Q: What surface of the target does this binder cover?

A: The target is N(4)-acetylcytidine amidohydrolase from Pseudomonadota. The 73-residue, four-helix minibinder covers a patch of loops and strands bearing aromatic and charged side chains, plus one face of a helix. All structures and binding outcomes here are computed, not measured.

Q: The target sequence is: MQPNEITFYQRFEADILAGRKTITIRDKSESHFKAGDILRVGRFEDNQYFCTIEVLSVSPITLDELTEQHAKQENMGLDKLKEVIKTIYPNEHESWIINFKLIG

The starting binder, our initial parent sequence, is: MFELHKAIMMSKARTPQERRDGERFASQIRQMLRNNATVEEIKQLRKDVAKAFAGNKEAREAAYDFIKAAFRP

Predicted structure:
Amino acid sequence: MQPNEITFYQRFEADILAGRKTITIRDKSESHFKAGDILRVGRFEDNQYFCTIEVLSVSPITLDELTEQHAKQENMGLDKLKEVIKTIYPNEHESWIINFKLIG
Amino acid sequence: MFELHKAIMMSKARTPQERRDGERFASQIRQMLRNNATVEEIKQLRKDVAKAFAGNKEAREAAYDFIKAAFRP
Repeated sequence: MQPNEITFYQRFEADILAGRKTITIRDKSESHFKAGDILRVGRFEDNQYFCTIEVLSVSPITLDELTEQHAKQENMGLDKLKEVIKTIYPNEHESWIINFKLIG
Repeated sequence: MFELHKAIMMSKARTPQERRDGERFASQIRQMLRNNATVEEIKQLRKDVAKAFAGNKEAREAAYDFIKAAFRP
């Protein structure tokens, strides 16, 4: 994976392109991005490029700190968001919120 | 990334049964990606991985990393 690349599950592509999804929640291995980074975005399934984003901020967060605003930015309900994170990151104390905007 | 994660998991399988189970898990992940998997389906997949790779920590952790990469929000 190139340092200026990130992937998303293909089902999120439409949400990202429409501006319905403006954050992603990652583990520590993807916490190295910084505000101002320009990332090429591909589909997890096949690496097909579909857009370019600019990172606006990267910050740590725990499950208990997630809010309705985060859920809106993920385009899903807060209870569901918490349960997804707990299920896929079961041993992580912190997750990392990457805020981004679509630039191309 | 799908094929990379599948390849890593398969490289850790040590027995014919573990190789068969790895192929099944990769197929299941692909189907789940197509069908907008529920949280309950992800939980069940993790339980199935724990059982199938109980004696093989490397394969188990690679499979968990695959699930994480596939479904992170």

With Leu4 to Arg, Ile8 to Arg and Pro73 to Val, does the binder attach better?

A: No, it is predicted to attach about as before, so the parent stays. Both arginines, in helix 1, are largely clear of the target. At the binder's tip, Val73 trades proline's contacts with target Ile25, Leu81 and Val84 for Phe12, Lys21, Glu74 and Met76.

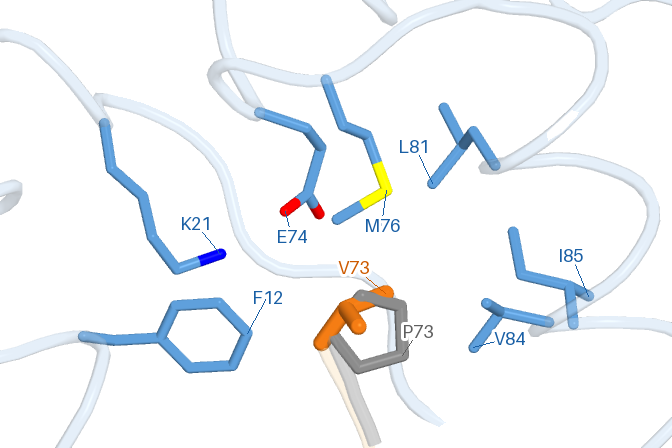
Pro73 to Val, with the old side chain gray, the new one orange and target residues, including Phe12 and Met76, blue. Each close-up shows one of several predicted models, with close polar atoms joined by dashes; some don't hold up in repeat predictions, and the text doesn't count them.

Q: Are Phe66 to Leu, Ala70 to Tyr and Pro73 to Thr tolerated?

A: No, predicted affinity falls sharply, and the candidate cannot be placed reliably. In the parent, Phe66 and Ala70 of helix 4 rest against target Phe44. Tyrosine may crowd that spot, though no mutation is isolated.

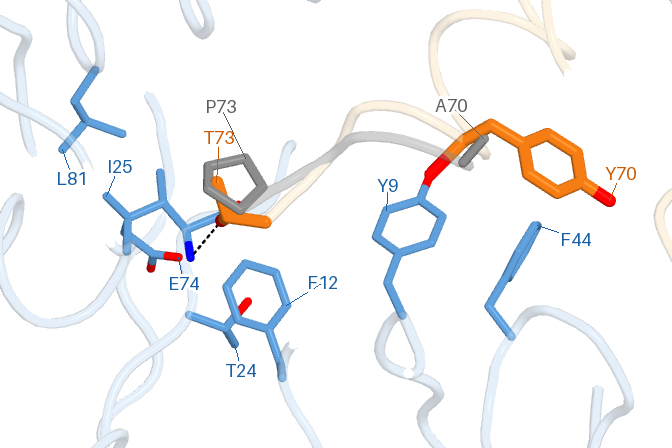
Pro73 to Thr and Ala70 to Tyr, with target Tyr9, Thr24 and Phe44.

Q: Do Val39 to Ile and Lys68 to Arg improve binding?

A: No, computed binding stays about the same, and neither is kept. Ile39 touches target Glu83 and Val84 as valine does, and Arg68 preserves the salt bridge to target Asp27.

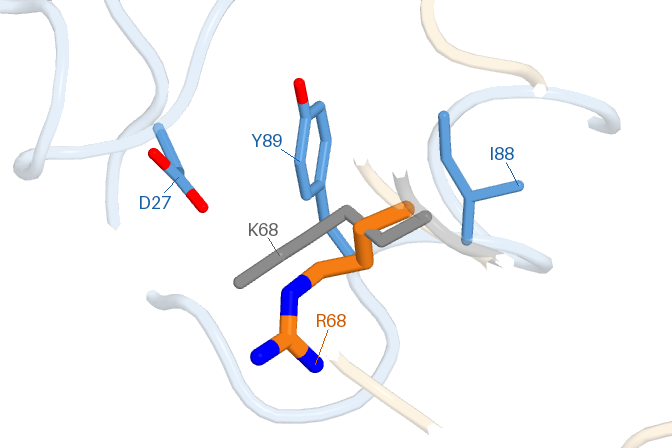
Lys68 to Arg, with target Asp27, Ile88 and Tyr89.

Q: Leu33 to Phe, Ala37 to Gly and Pro73 to Glu: keep or toss?

A: Toss; predicted binding is far worse, with no dependable binding arrangement. A rigid ring may not fit where Leu33 meets target Tyr9, Phe44 and Glu45, or glutamate may be ill suited to the hydrophobic surface beneath Pro73.

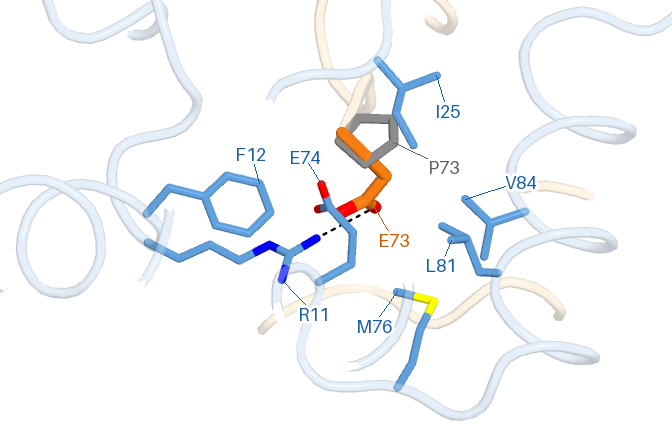
Pro73 to Glu, with target Phe12, Glu74 and Leu81.

Q: After Phe66 to Pro, Ala70 to Thr and Arg72 to Lys, does it attach better?

A: No, it is modelled to attach much less well. Lys72 retains the salt bridge to target Glu30 and Thr70 still meets target Phe44, but binder positions 66 and 33 lose that ring. Proline may also distort helix 4.

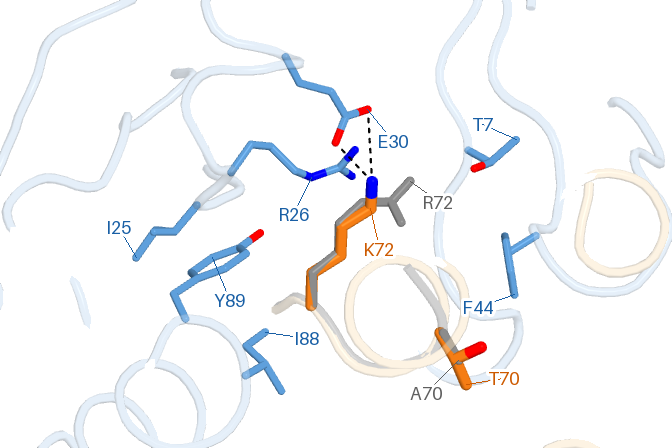
Arg72 to Lys and Ala70 to Thr, with target Arg26, Glu30 and Phe44.

Q: Can the binder take Val39 to Ala, Ile42 to Gln and Ala69 to Gly without losing affinity?

A: No, the expected loss is large. Gln42 still meets target Thr87, but Ala39 no longer reaches target Val84, and Gly69 only grazes target Phe44. Thinner hydrophobic packing is a plausible cause.

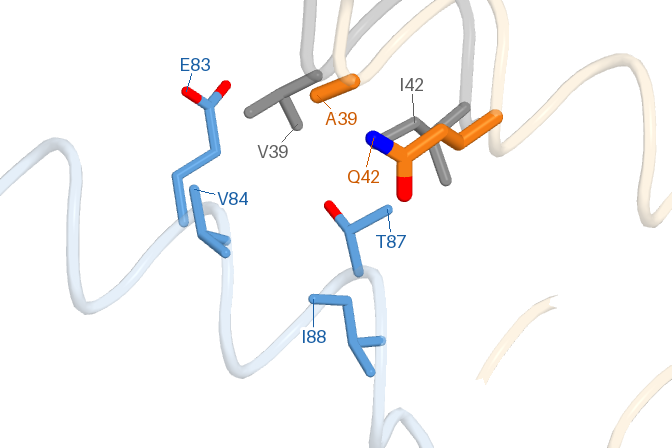
Val39 to Ala and Ile42 to Gln, with target Glu83, Val84 and Thr87.

Q: Does Leu33 to Met make it bind better?

A: Yes, predicted binding goes up, and this becomes the parent sequence. The helix 2 methionine keeps leucine's contacts with target Tyr9, Phe44 and Glu45, so contacts alone don't explain the gain. Its flexible, unbranched chain may fit the rings more comfortably.

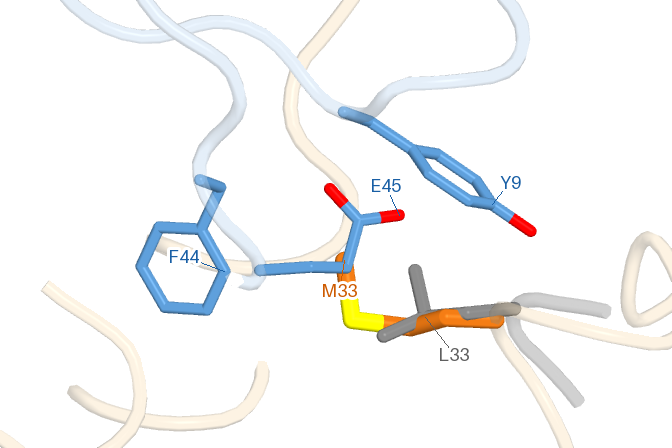
Leu33 to Met, with target Tyr9, Phe44 and Glu45.

Q: Arg30 to Leu with Met33 to Leu: keep or toss?

A: Toss; modelled binding worsens. Leu30 gives up arginine's faint contact with target Glu45, and position 33 loses its backbone hydrogen bond to target Tyr9 here. Undoing the methionine probably contributes.

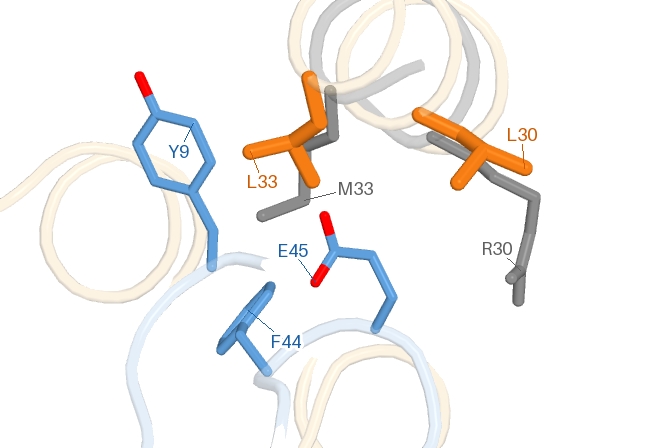
Met33 to Leu and Arg30 to Leu, with target Tyr9, Phe44 and Glu45.

Q: With Gly22 to Ala and Pro73 to Val, does it attach better?

A: Yes, it is predicted to attach better, and both join the parent sequence. Val73 again lies against target Phe12, Glu74 and Met76. Position 22 has no lasting target contact, but alanine may steady helix 2. Valine brought no gain alongside the arginines, so the credit is uncertain.

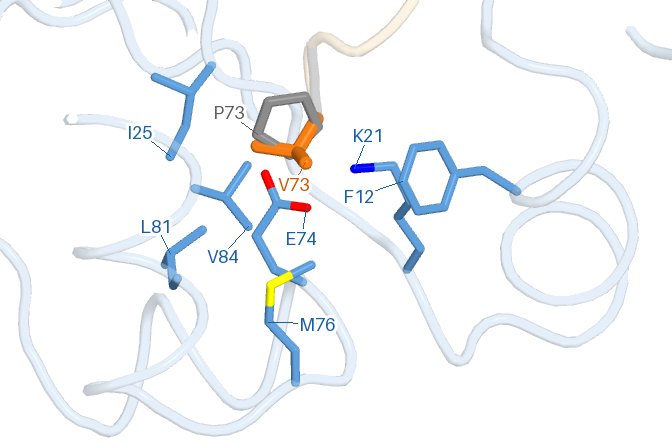
Pro73 to Val, with target Phe12, Glu74 and Met76.

Q: Are His5 to Phe and Ala37 to Leu tolerated?

A: No, computed affinity drops steeply. Phe5 meets target Phe44 as histidine does, and loop position 37 remains peripheral. However, binder Met1 and Phe2 lose their backbone hydrogen bonds to target Asn47 and Phe44, suggesting a displaced N-terminus.

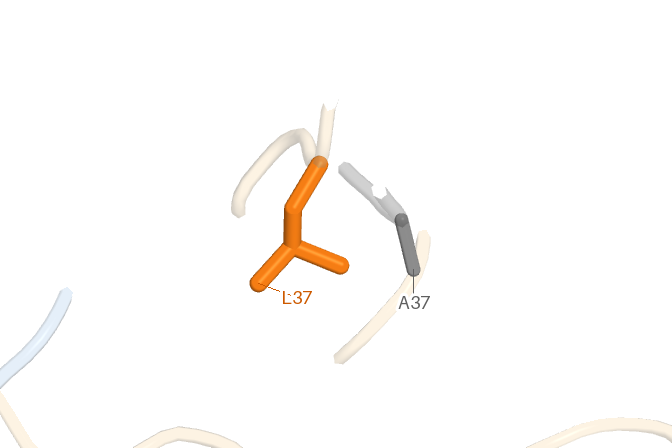
Ala37 to Leu, with no target residue near enough to draw.

Q: Do Met1 to Gln and Asp65 to Glu strengthen binding?

A: No, predicted binding is similar, so the parent stands. Gln1 reproduces methionine's contacts with target Met1, Thr7, Phe44 and Asn47. The longer Glu65 brings negative charge near target Asp27, without evident net cost.

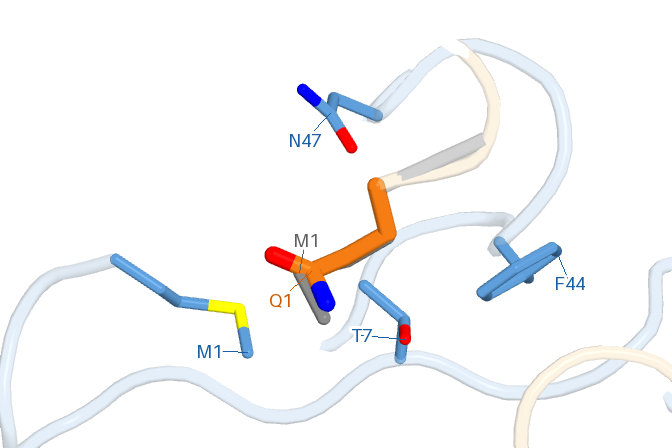
Binder Met1 to Gln, with target Thr7, Phe44 and Asn47.

Q: Met1 to Gln, Met33 to Leu and Gln44 to Lys: keep or toss?

A: Toss; expected binding is far worse. Positions 1 and 33 keep their partners, and binder position 44 stays off the interface, so contacts offer little explanation. Earlier candidates make losing Met33 a suspect, though Lys44 may contribute.

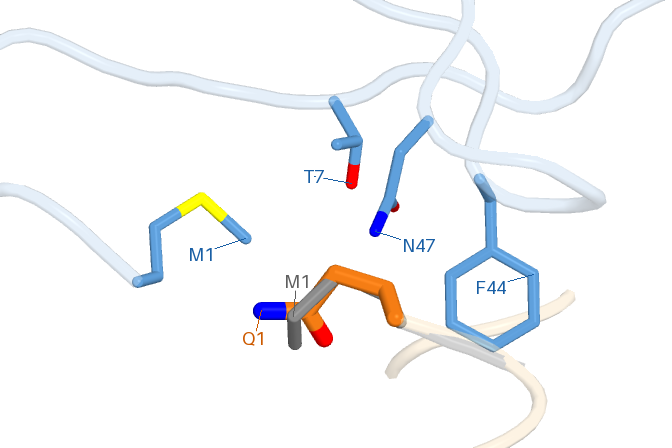
Binder Met1 to Gln, beside target Met1, Thr7 and Phe44.

Q: Does it attach better with Met1 to Gln alone?

A: No, modelled attachment is about as before, and the parent keeps Met1. The hydrogen bond to target Asn47 comes from the binder's backbone, and glutamine seems long enough to supply similar packing.

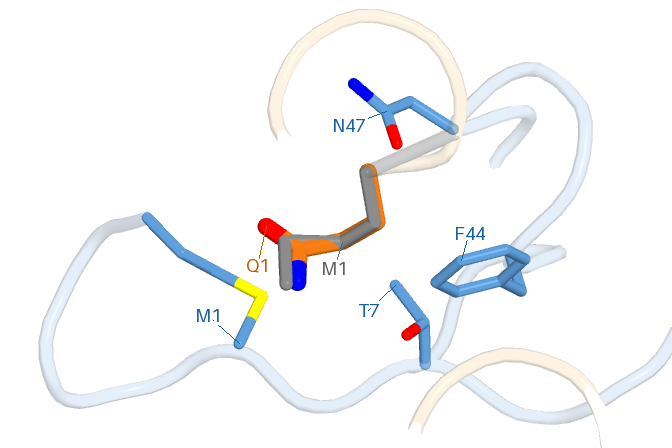
Binder Met1 to Gln, near target Phe44 and Asn47.

Q: Are Glu40 to Asn, Lys68 to Phe and Val73 to Tyr tolerated?

A: Yes, predicted affinity even improves, and all three enter the parent sequence. Asn40 removes a negative charge near target Glu83. Phe68 exchanges salt bridges to target Asp27 and Glu92 for broader packing across Asp27, Ile88, Tyr89 and Pro90. Tyr73 keeps target Phe12 and Met76, reaches Val84 and adds a backbone hydrogen bond to Tyr89. Less repulsion and more buried aromatic surface could both help, but their shares are unknown.

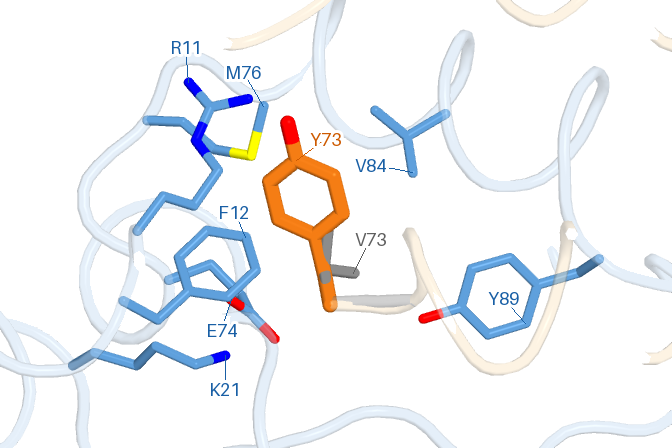
Val73 to Tyr, with target Phe12, Met76, Val84 and Tyr89.

Q: Do Asn36 to Trp and Phe71 to Trp make it bind better?

A: No, predicted binding is much worse, and no trustworthy complex emerges. In the parent, Asn36 touches target Arg11, while Phe71 sits against target Tyr9 and Ile88. Tryptophan may be too bulky at either site.

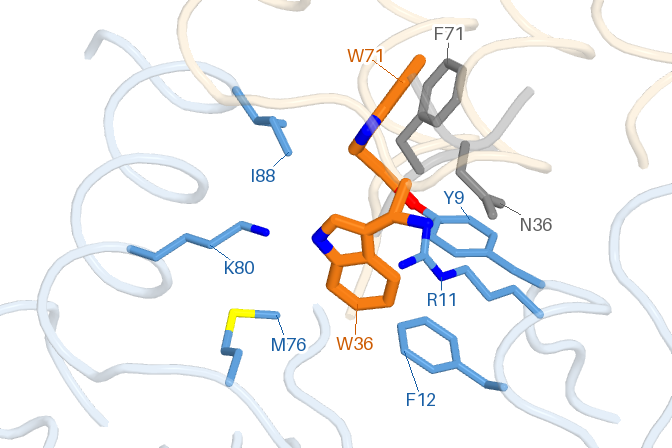
Phe71 to Trp and Asn36 to Trp, with target Tyr9, Arg11 and Ile88.

Q: Met1 to Phe, Arg46 to Ala and Phe71 to Ala: keep or toss?

A: Toss; computed binding worsens greatly, leaving the binder's placement uncertain. Arg46 only brushes target Thr87, so likelier causes are stripping Phe71's ring from target Tyr9 and Ile88, or crowding the binder's N-terminus.

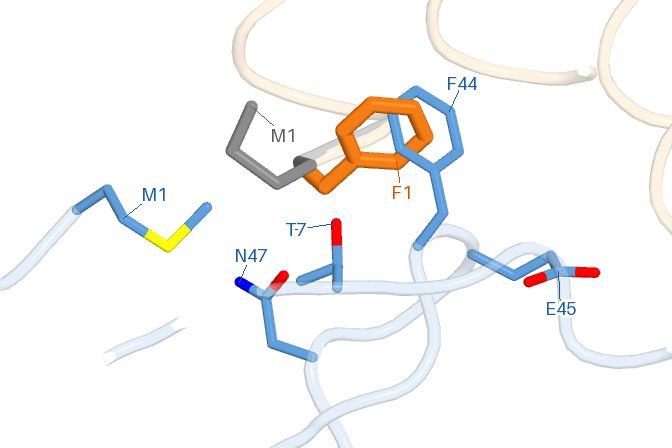
Binder Met1 to Phe, overlaid on the parent's pose, with target Thr7, Phe44 and Asn47.

Q: Which candidate is best overall?

A: The one carrying Gly22 to Ala, Leu33 to Met, Glu40 to Asn, Lys68 to Phe and Pro73 to Tyr. It is predicted to bind far better than the start, with a confidently modelled interface.

Its sequence is: MFELHKAIMMSKARTPQERRDAERFASQIRQMMRNNATVNEIKQLRKDVAKAFAGNKEAREAAYDFIFAAFRY

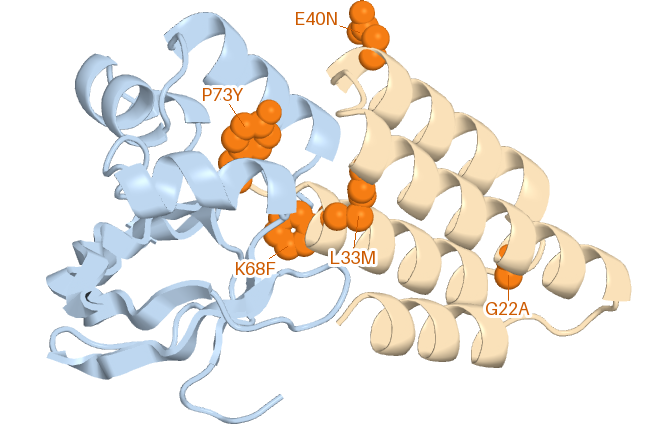
The whole final complex, target pale blue and binder pale orange, with side chains that differ from the start as orange spheres.

Q: What does this target want from a binder?

A: The predictions favor enclosing target Phe44 with binder Phe2, His5, Phe66, small alanines at 69 and 70, and flexible Met33, the only individually isolated gain. Binder position 1 accepts methionine or glutamine.

They also favor aromatic side chains near the binder's C-terminus: Phe68 against target Ile88 through Pro90, Phe71 against target Tyr9, and Tyr73 against target Phe12 and Met76. Facing the target helix, they lean toward hydrophobic binder residues at 39 and 42 and a neutral one at 40.

They disfavor candidates with proline in helix 4, extra bulk at 5, 36, 37, 70 or 71, glutamate at 73, or trimmed side chains at 39, 66, 69 or 71, although each of those warnings rests on combined mutations.